The starting design is a 64-residue minibinder that lays three helices against a largely helical surface of its target, the FlgN protein.

Target sequence: MISLYEELLKILEEEKTLLEALYKIVSEERDAIVALKGDELEKIMRDKETVIMKLSLWEQERLKLLKKHDLSDKSLSEIISQIESTQDAQRLKQIYSAMKTLLGATSEIQKVNEQLIDRSIIHINTAIKFLESFGIAPKQSLSREA

Starting binder: MKKKLKEIKEEQGANEGSPYDRWRRAVEALDAAVDEVVEAVGGDEEAIDRIYEEKYNFGRLYVN

The predicted pose of the binder on its target:
């Protein structure tokens, strides 16, 4: 169990660091949406894809570790509950709890971002209609011809 | 934990037709319309000021 604990702790620390990055990324995504910064959002979405891919790779490493120790059928909370060392179990519980909190907060911001996208499109269309007062066609960009 | 991560990945979705794709195209249309109107008003500084004011005012409704 000491070898399992040390290897599992390493993997969870990597996953936690990536979840912290993901939380920051979705917060930056929100700012880019409200500021109408399409180029910045495109870069942010690429960074997000990279973090999600790295999380998937570390999840695969965790599953390989658990399979090596015949624990594939157990949840992480079940595995933590079976650790006899109080100190080791407490460290894993703390990281696991922090990861759950990070993922929950990230998911809530993601839901807000989806709503902001829809609202932003509505405001963009209003701004385009204002530009009609200067004699352009709203969606053709050829107002000089019409 | 894995369930929430899967939801985040699925909501990011396919590129075409995604919420991001619709938003990006709308921003591009606005920027193109602004550029065209700025060229059409031919250096009328008061009109140019109003065009950028409208763009930034509408885009900044959620900054507060």
């Amino acid at each position: 169990m000491i070898s399992l604990y040390e290897e599992l702790l390493k993997i969870l620390e990597e996953e936690k660091t990536l979840l912290e990055a993901l939380y920051k990324i979705v917060s930056e995504e929100r700012d880019a949406i409200v500021a109408l910064k399409g180029d910045e959002l495109e870069k942010i979405m690429r960074d997000k894809e990279t973090v999600i891919m790295k999380l998937s790779l570390w999840e695969q490493e965790r599953l390989k570790l658990l399979k090596k120790h015949d624990l594939s059928d157990k949840s992480l909370s079940e595995i933590i509950s079976q650790i006899e060392s109080t100190q080791d179990a407490q460290r894993l519980k703390q990281i696991y709890s922090a990861m759950k909190t990070l993922l929950g907060a990230t998911s809530e911001i993601q839901k807000v971002n989806e709503q902001l996208i829809d609202r932003s499109i509505i405001h963009i269309n209003t701004a385009i209609k204002f530009l009609e007062s200067f004699g352009i066609a709203p969606k053709q960009s050829l107002s000089r011809e019409a | 934990m894995k369930k929430k991560l899967k939801e985040i990945k699925e909501e990011q979705g396919a590129n075409e037709g995604s919420p991001y794709d619709r938003w990006r195209r709308a921003v591009e249309a606005l920027d193109a319309a602004v550029d065209e109107v700025v060229e059409a008003v031919g250096g009328d500084e008061e009109a140019i000021d109003r065009i950028y004011e409208e763009k930034y005012n509408f885009g900044r409704l959620y900054v507060n």

The binder's N-terminus and first helix run past target I52, L55 and L103. Its second helix sets W23 among the hydrophobic target residues I33, L36, L41, I117 and I121, and its third lies against target H123, F130 and F134. All structures here, and every gain, loss or tie, are computed rather than measured. Each variant is built on the current lead and compared with it.

What does L5K+A26T+L61F do to the starting design?

Result: Predicted binding is reduced. The variant has no reliable pose, so its contacts cannot be read. Binder L5 originally touches target L55, and binder A26 touches target I124. Adding charge or polarity at these hydrophobic contacts may be costly, though no single substitution can be blamed.

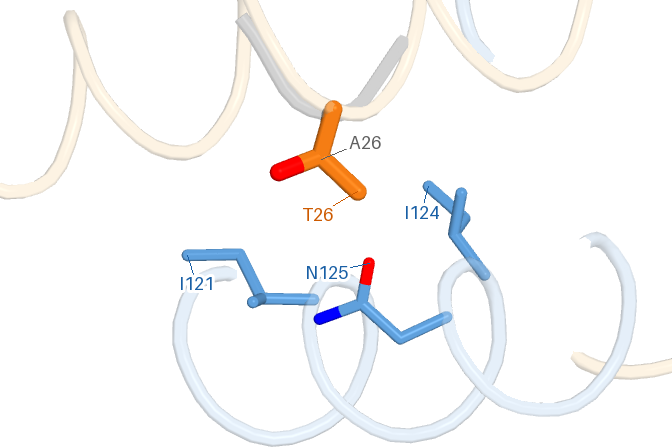
Binder A26T near target I121, I124 and N125, with the old side chain gray, the new one orange and target residues blue. Each close-up shows one of several predicted models, with close polar atoms joined by dashes; the description keeps to bonds found in a majority of the models.

How does E11K+A26F compare?

Result: Predicted binding is essentially unchanged, and the start remains the current lead. Binder K11 replaces a like-charge pairing with a salt bridge to target E114, while binder F26 reaches beyond target I124 to I121 and L142. These plausible additions bring no net gain.

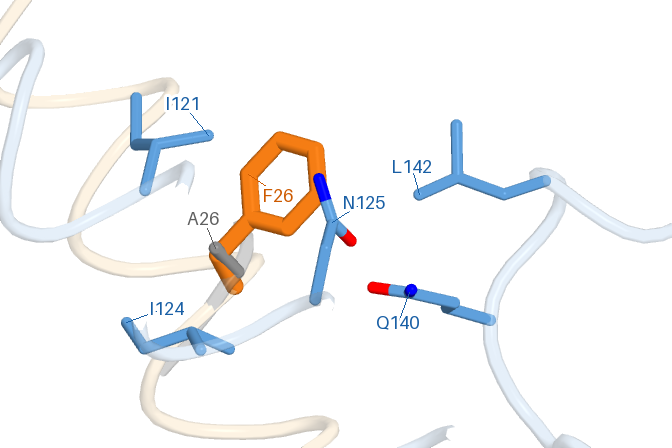
Binder A26F beside target I121, I124 and L142.

What about P19L+E54I?

Result: This variant comes out ahead in the prediction and becomes the current lead. Binder E54 touches only target F130, whereas isoleucine also meets target A127 and L131, a nonpolar patch that probably suits it better. Binder L19 keeps proline's contact with target I117 and may steady the helix. Either substitution could be responsible.

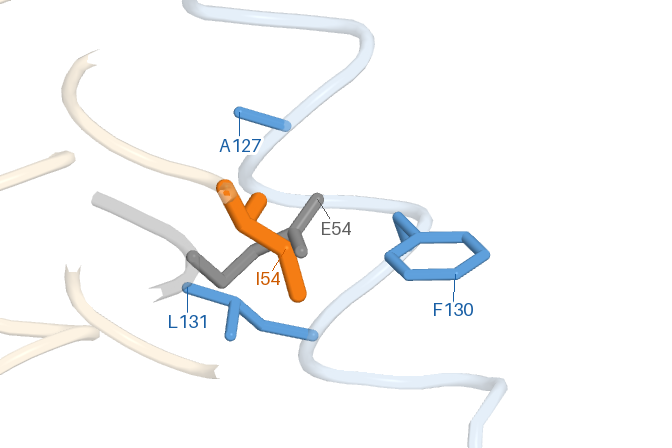
Binder E54I against target A127, F130 and L131.

How does E16D+A40S+I54Q fare?

Result: Predicted affinity is lower. Binder Q54 keeps target F130 but loses A127 and L131, consistent with that patch preferring a hydrophobic partner. Binder D16 also loses touch with target E49, while binder position 40 remains marginal.

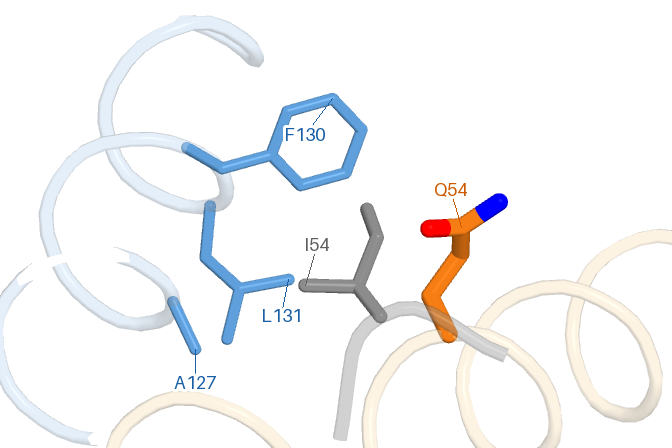
Binder I54Q with target A127, F130 and L131.

What happens with L30Y alone?

Result: It is a poorer predicted binder. Tyrosine retains leucine's contacts with target I124 and I128 and adds L36, A127 and L131. More contact need not mean a better fit: the larger ring or its hydroxyl may sit badly in these nonpolar surroundings.

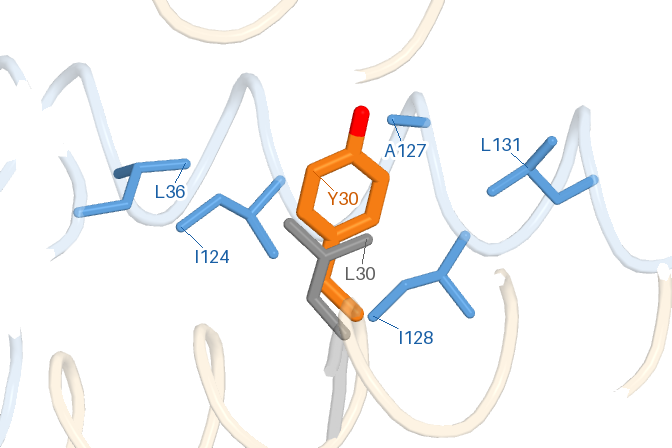
Binder L30Y among target L36, I124, I128 and L131.

What is the effect of L19Y+W23Q?

Result: Predicted binding is sharply reduced, and no dependable pose emerges. In the current lead, binder L19 rests on target I117, while binder W23 fills a hydrophobic pocket and hydrogen-bonds to target S120. Trading its broad ring for a smaller, polar glutamine is the likelier cause, although the two substitutions are not separated.

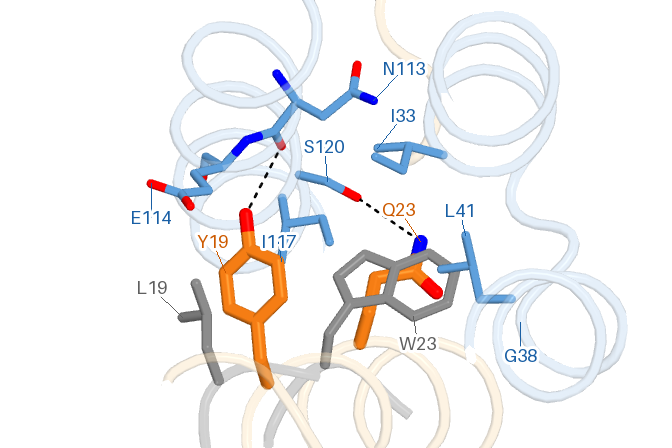
Binder W23Q and L19Y near target I33, L41, I117 and S120.

Where does L19H+R22K+A40M land?

Result: It is about level in the prediction and is not kept. Binder H19 and K22 only graze target I117 and I121, where their predecessors sit more snugly, while binder M40 gains contact with target G135 and I136. The effects may cancel, or each may be small.

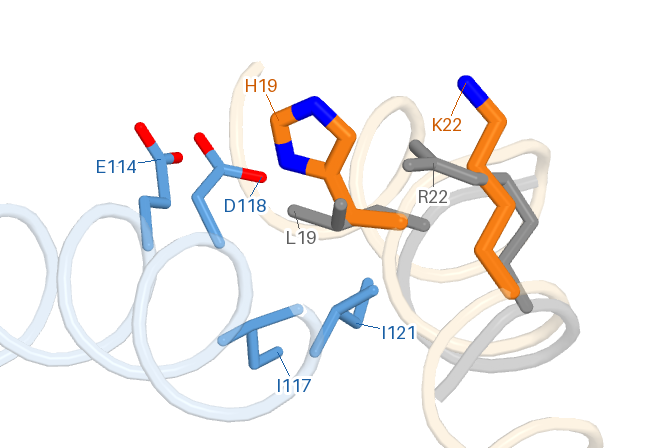
Binder L19H and R22K facing target E114, I117, D118 and I121.

What does G59V do?

Result: Predicted affinity is much the same, so the current lead stands. Binder G59 skims target V34, and valine reaches target L36 without an evident benefit.

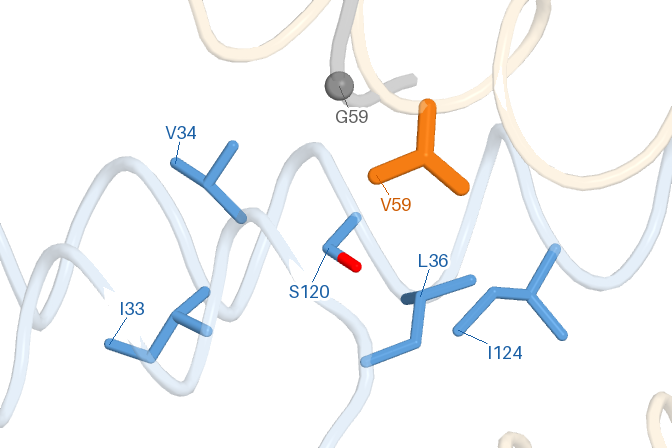
Binder G59V near target I33, V34 and L36.

How about V37M+F58L?

Result: The pair is inferior by the score. Binder M37 extends from a faint contact with target I136 onto L131 and F134. Binder L58 adds nonpolar contacts but loses a backbone hydrogen bond with target H123. That loss, or crowding by methionine, might outweigh the extra packing.

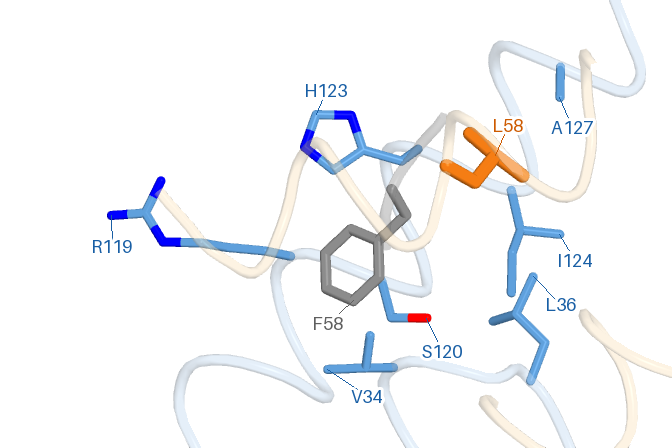
Binder F58L beside target L36, H123, I124 and A127.

And G59A?

Result: Predicted binding is effectively unchanged, and glycine stays. Like valine, alanine reaches target L36, suggesting that this binder position tolerates small side chains but gains little from them.

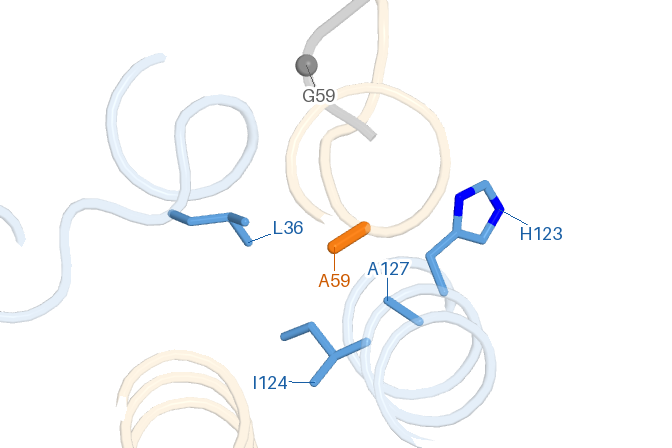
Binder G59A near target L36, H123 and I124, with the old binder laid onto the new pose.

What comes of K9I+W23Y+Y56E?

Result: The variant falls behind in the prediction. Binder I9 still touches target I52 but gives up lysine's hydrogen bond to target S56 and salt bridge to E59. Binder Y23 stays in the pocket, yet loses target K37 and G38 and hydrogen-bonds to the backbone of target I33 instead of S120. Either could matter, while binder E56 forfeits only a faint contact with target A35.

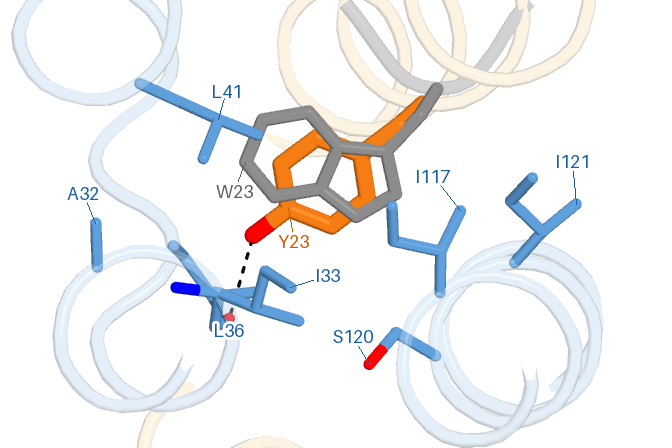
Binder W23Y among target I33, L36, L41, I117 and S120.

How does M1I+K4L+Y62F perform?

Result: Predicted affinity is far lower, with no trustworthy pose. In the current lead, binder M1 and K4 both lean on target L103, and binder Y62 meets target V34, L116 and R119. Contacts at both ends of the binder are at stake, but the cause is unresolved.

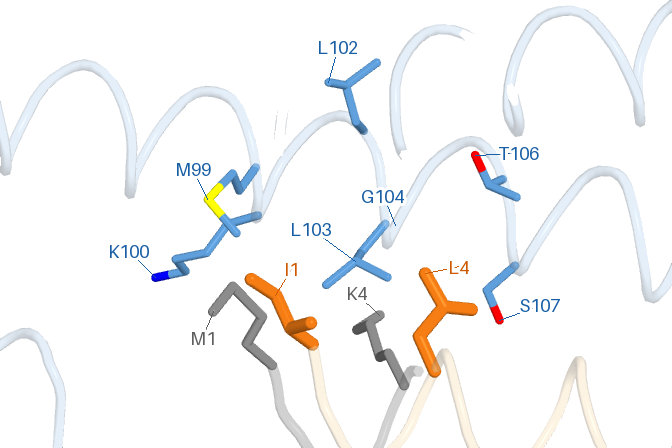
Binder M1I and K4L near target M99, L103 and S107, with the variant laid onto the earlier design's pose.

What does E11R do by itself?

Result: Predicted binding is improved, making this the current lead. Binder E11 hydrogen-bonds to target Q110 but sits near the negative target E114. Arginine forms a salt bridge with that glutamate and lies along target Q110 and K111. Lysine makes the same bridge in E11K+A26F without a net gain, so arginine's reach may matter, or A26F may have masked a benefit.

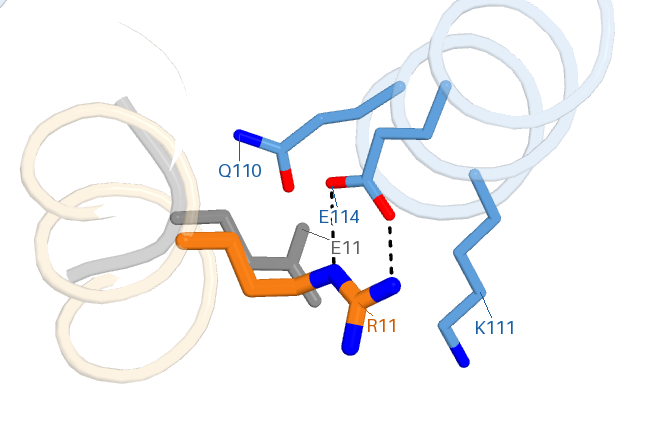
Binder E11R with target Q110, K111 and E114.

What follows from K2S+V37A+F58A?

Result: This is a better predicted binder, and all three substitutions carry forward. Binder S2 hydrogen-bonds to target E59, which lysine hardly reaches. Binder A37 meets target F134 in place of L131 and I136, while binder A58 gives up the ring's packing against target T126 and A127. Binder A33 and I51 both gain contact with target L131, so smaller side chains may let the helices settle closer, though the credit cannot be divided.

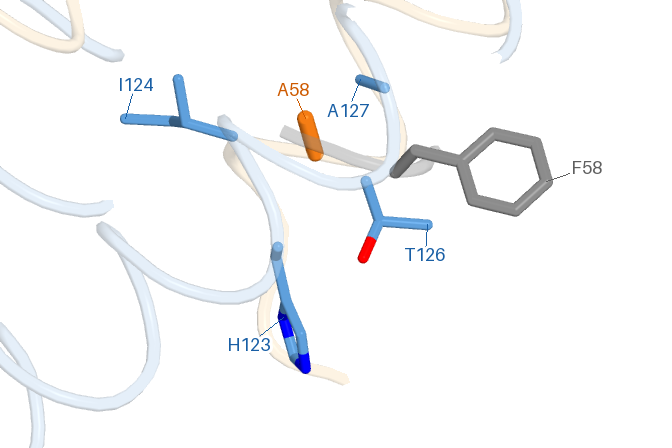
Binder F58A near target H123, I124, T126 and A127.

How does K4I+I8L turn out?

Result: Predicted binding is reduced. Both new side chains keep target L103 but lose S107, and binder position 8 loses its backbone hydrogen bond with target Q110. Shape appears to matter here as well as hydrophobicity.

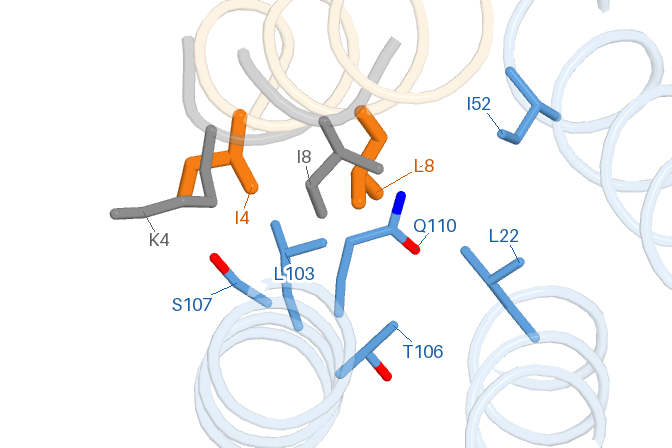
Binder K4I and I8L beside target L103, S107 and Q110.

What about M1W+V27Y?

Result: It comes out far behind in the prediction. Binder W1 adds target R62, L76 and Y96 to methionine's contacts, and binder Y27 reaches past target L36 to G38. Meanwhile, binder L5, I8 and W23 lose target L55, L103 and I33, respectively. The bulky rings may be displacing established packing.

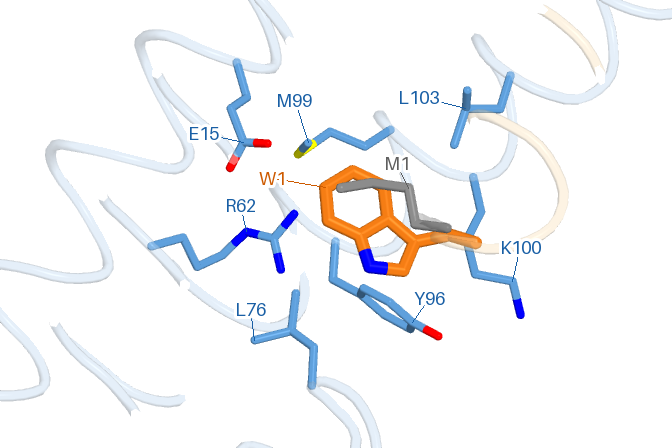
Binder M1W among target R62, L76, Y96, M99 and L103.

How does I54F+G59F compare?

Result: Predicted affinity is lower. Binder F59 gains contacts with target R119, S120 and H123, but binder F54 loses isoleucine's contacts with target L131 and F134, and binder I51 loses both too. The rings may shift the third helix off this patch.

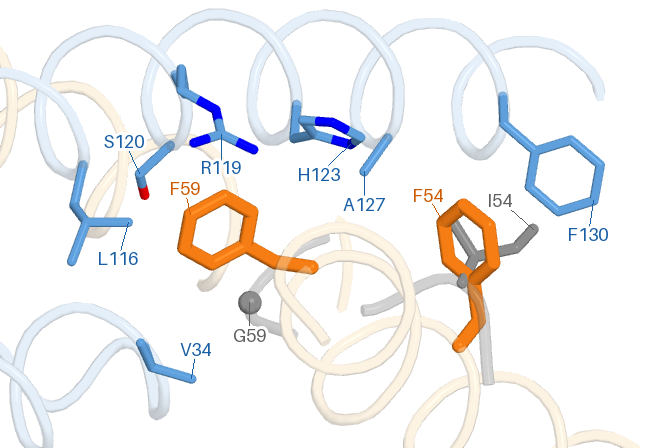
Binder I54F and G59F near target V34, R119, H123, A127 and F130.

The best design overall is the start plus K2S+E11R+P19L+V37A+E54I+F58A, and its predicted binding is greatly improved, with a confidently modelled interface.

Final binder: MSKKLKEIKERQGANEGSLYDRWRRAVEALDAAVDEAVEAVGGDEEAIDRIYEIKYNAGRLYVN

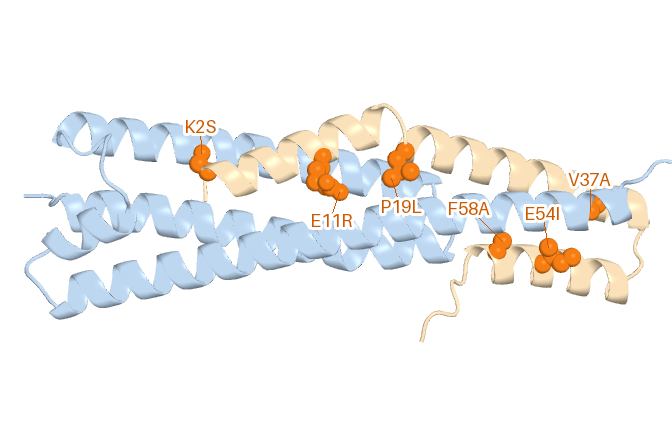
The final complex, with the target pale blue, the binder pale orange and side chains that differ from the start shown as orange spheres.

The predictions favor a binder anchored by W23, which fills the pocket around target I33, L36 and I117 and hydrogen-bonds to target S120. Aliphatic side chains support it, with binder L30 on target I124 and I128, and binder I54 on target A127, F130, L131 and F134. Alanines at binder positions 37 and 58 are favored in combination with S2.

Along the first helix, the predictions favor arginine at binder position 11, opposite target E114, and keeping binder M1, K4, L5 and I8 around target L103. They argue against polar residues at binder positions 23 and 54, and against new aromatic rings at binder positions 1, 27, 30, 54 and 59, although only L30Y is tested alone. Additional contacts seem to help only when the existing packing survives.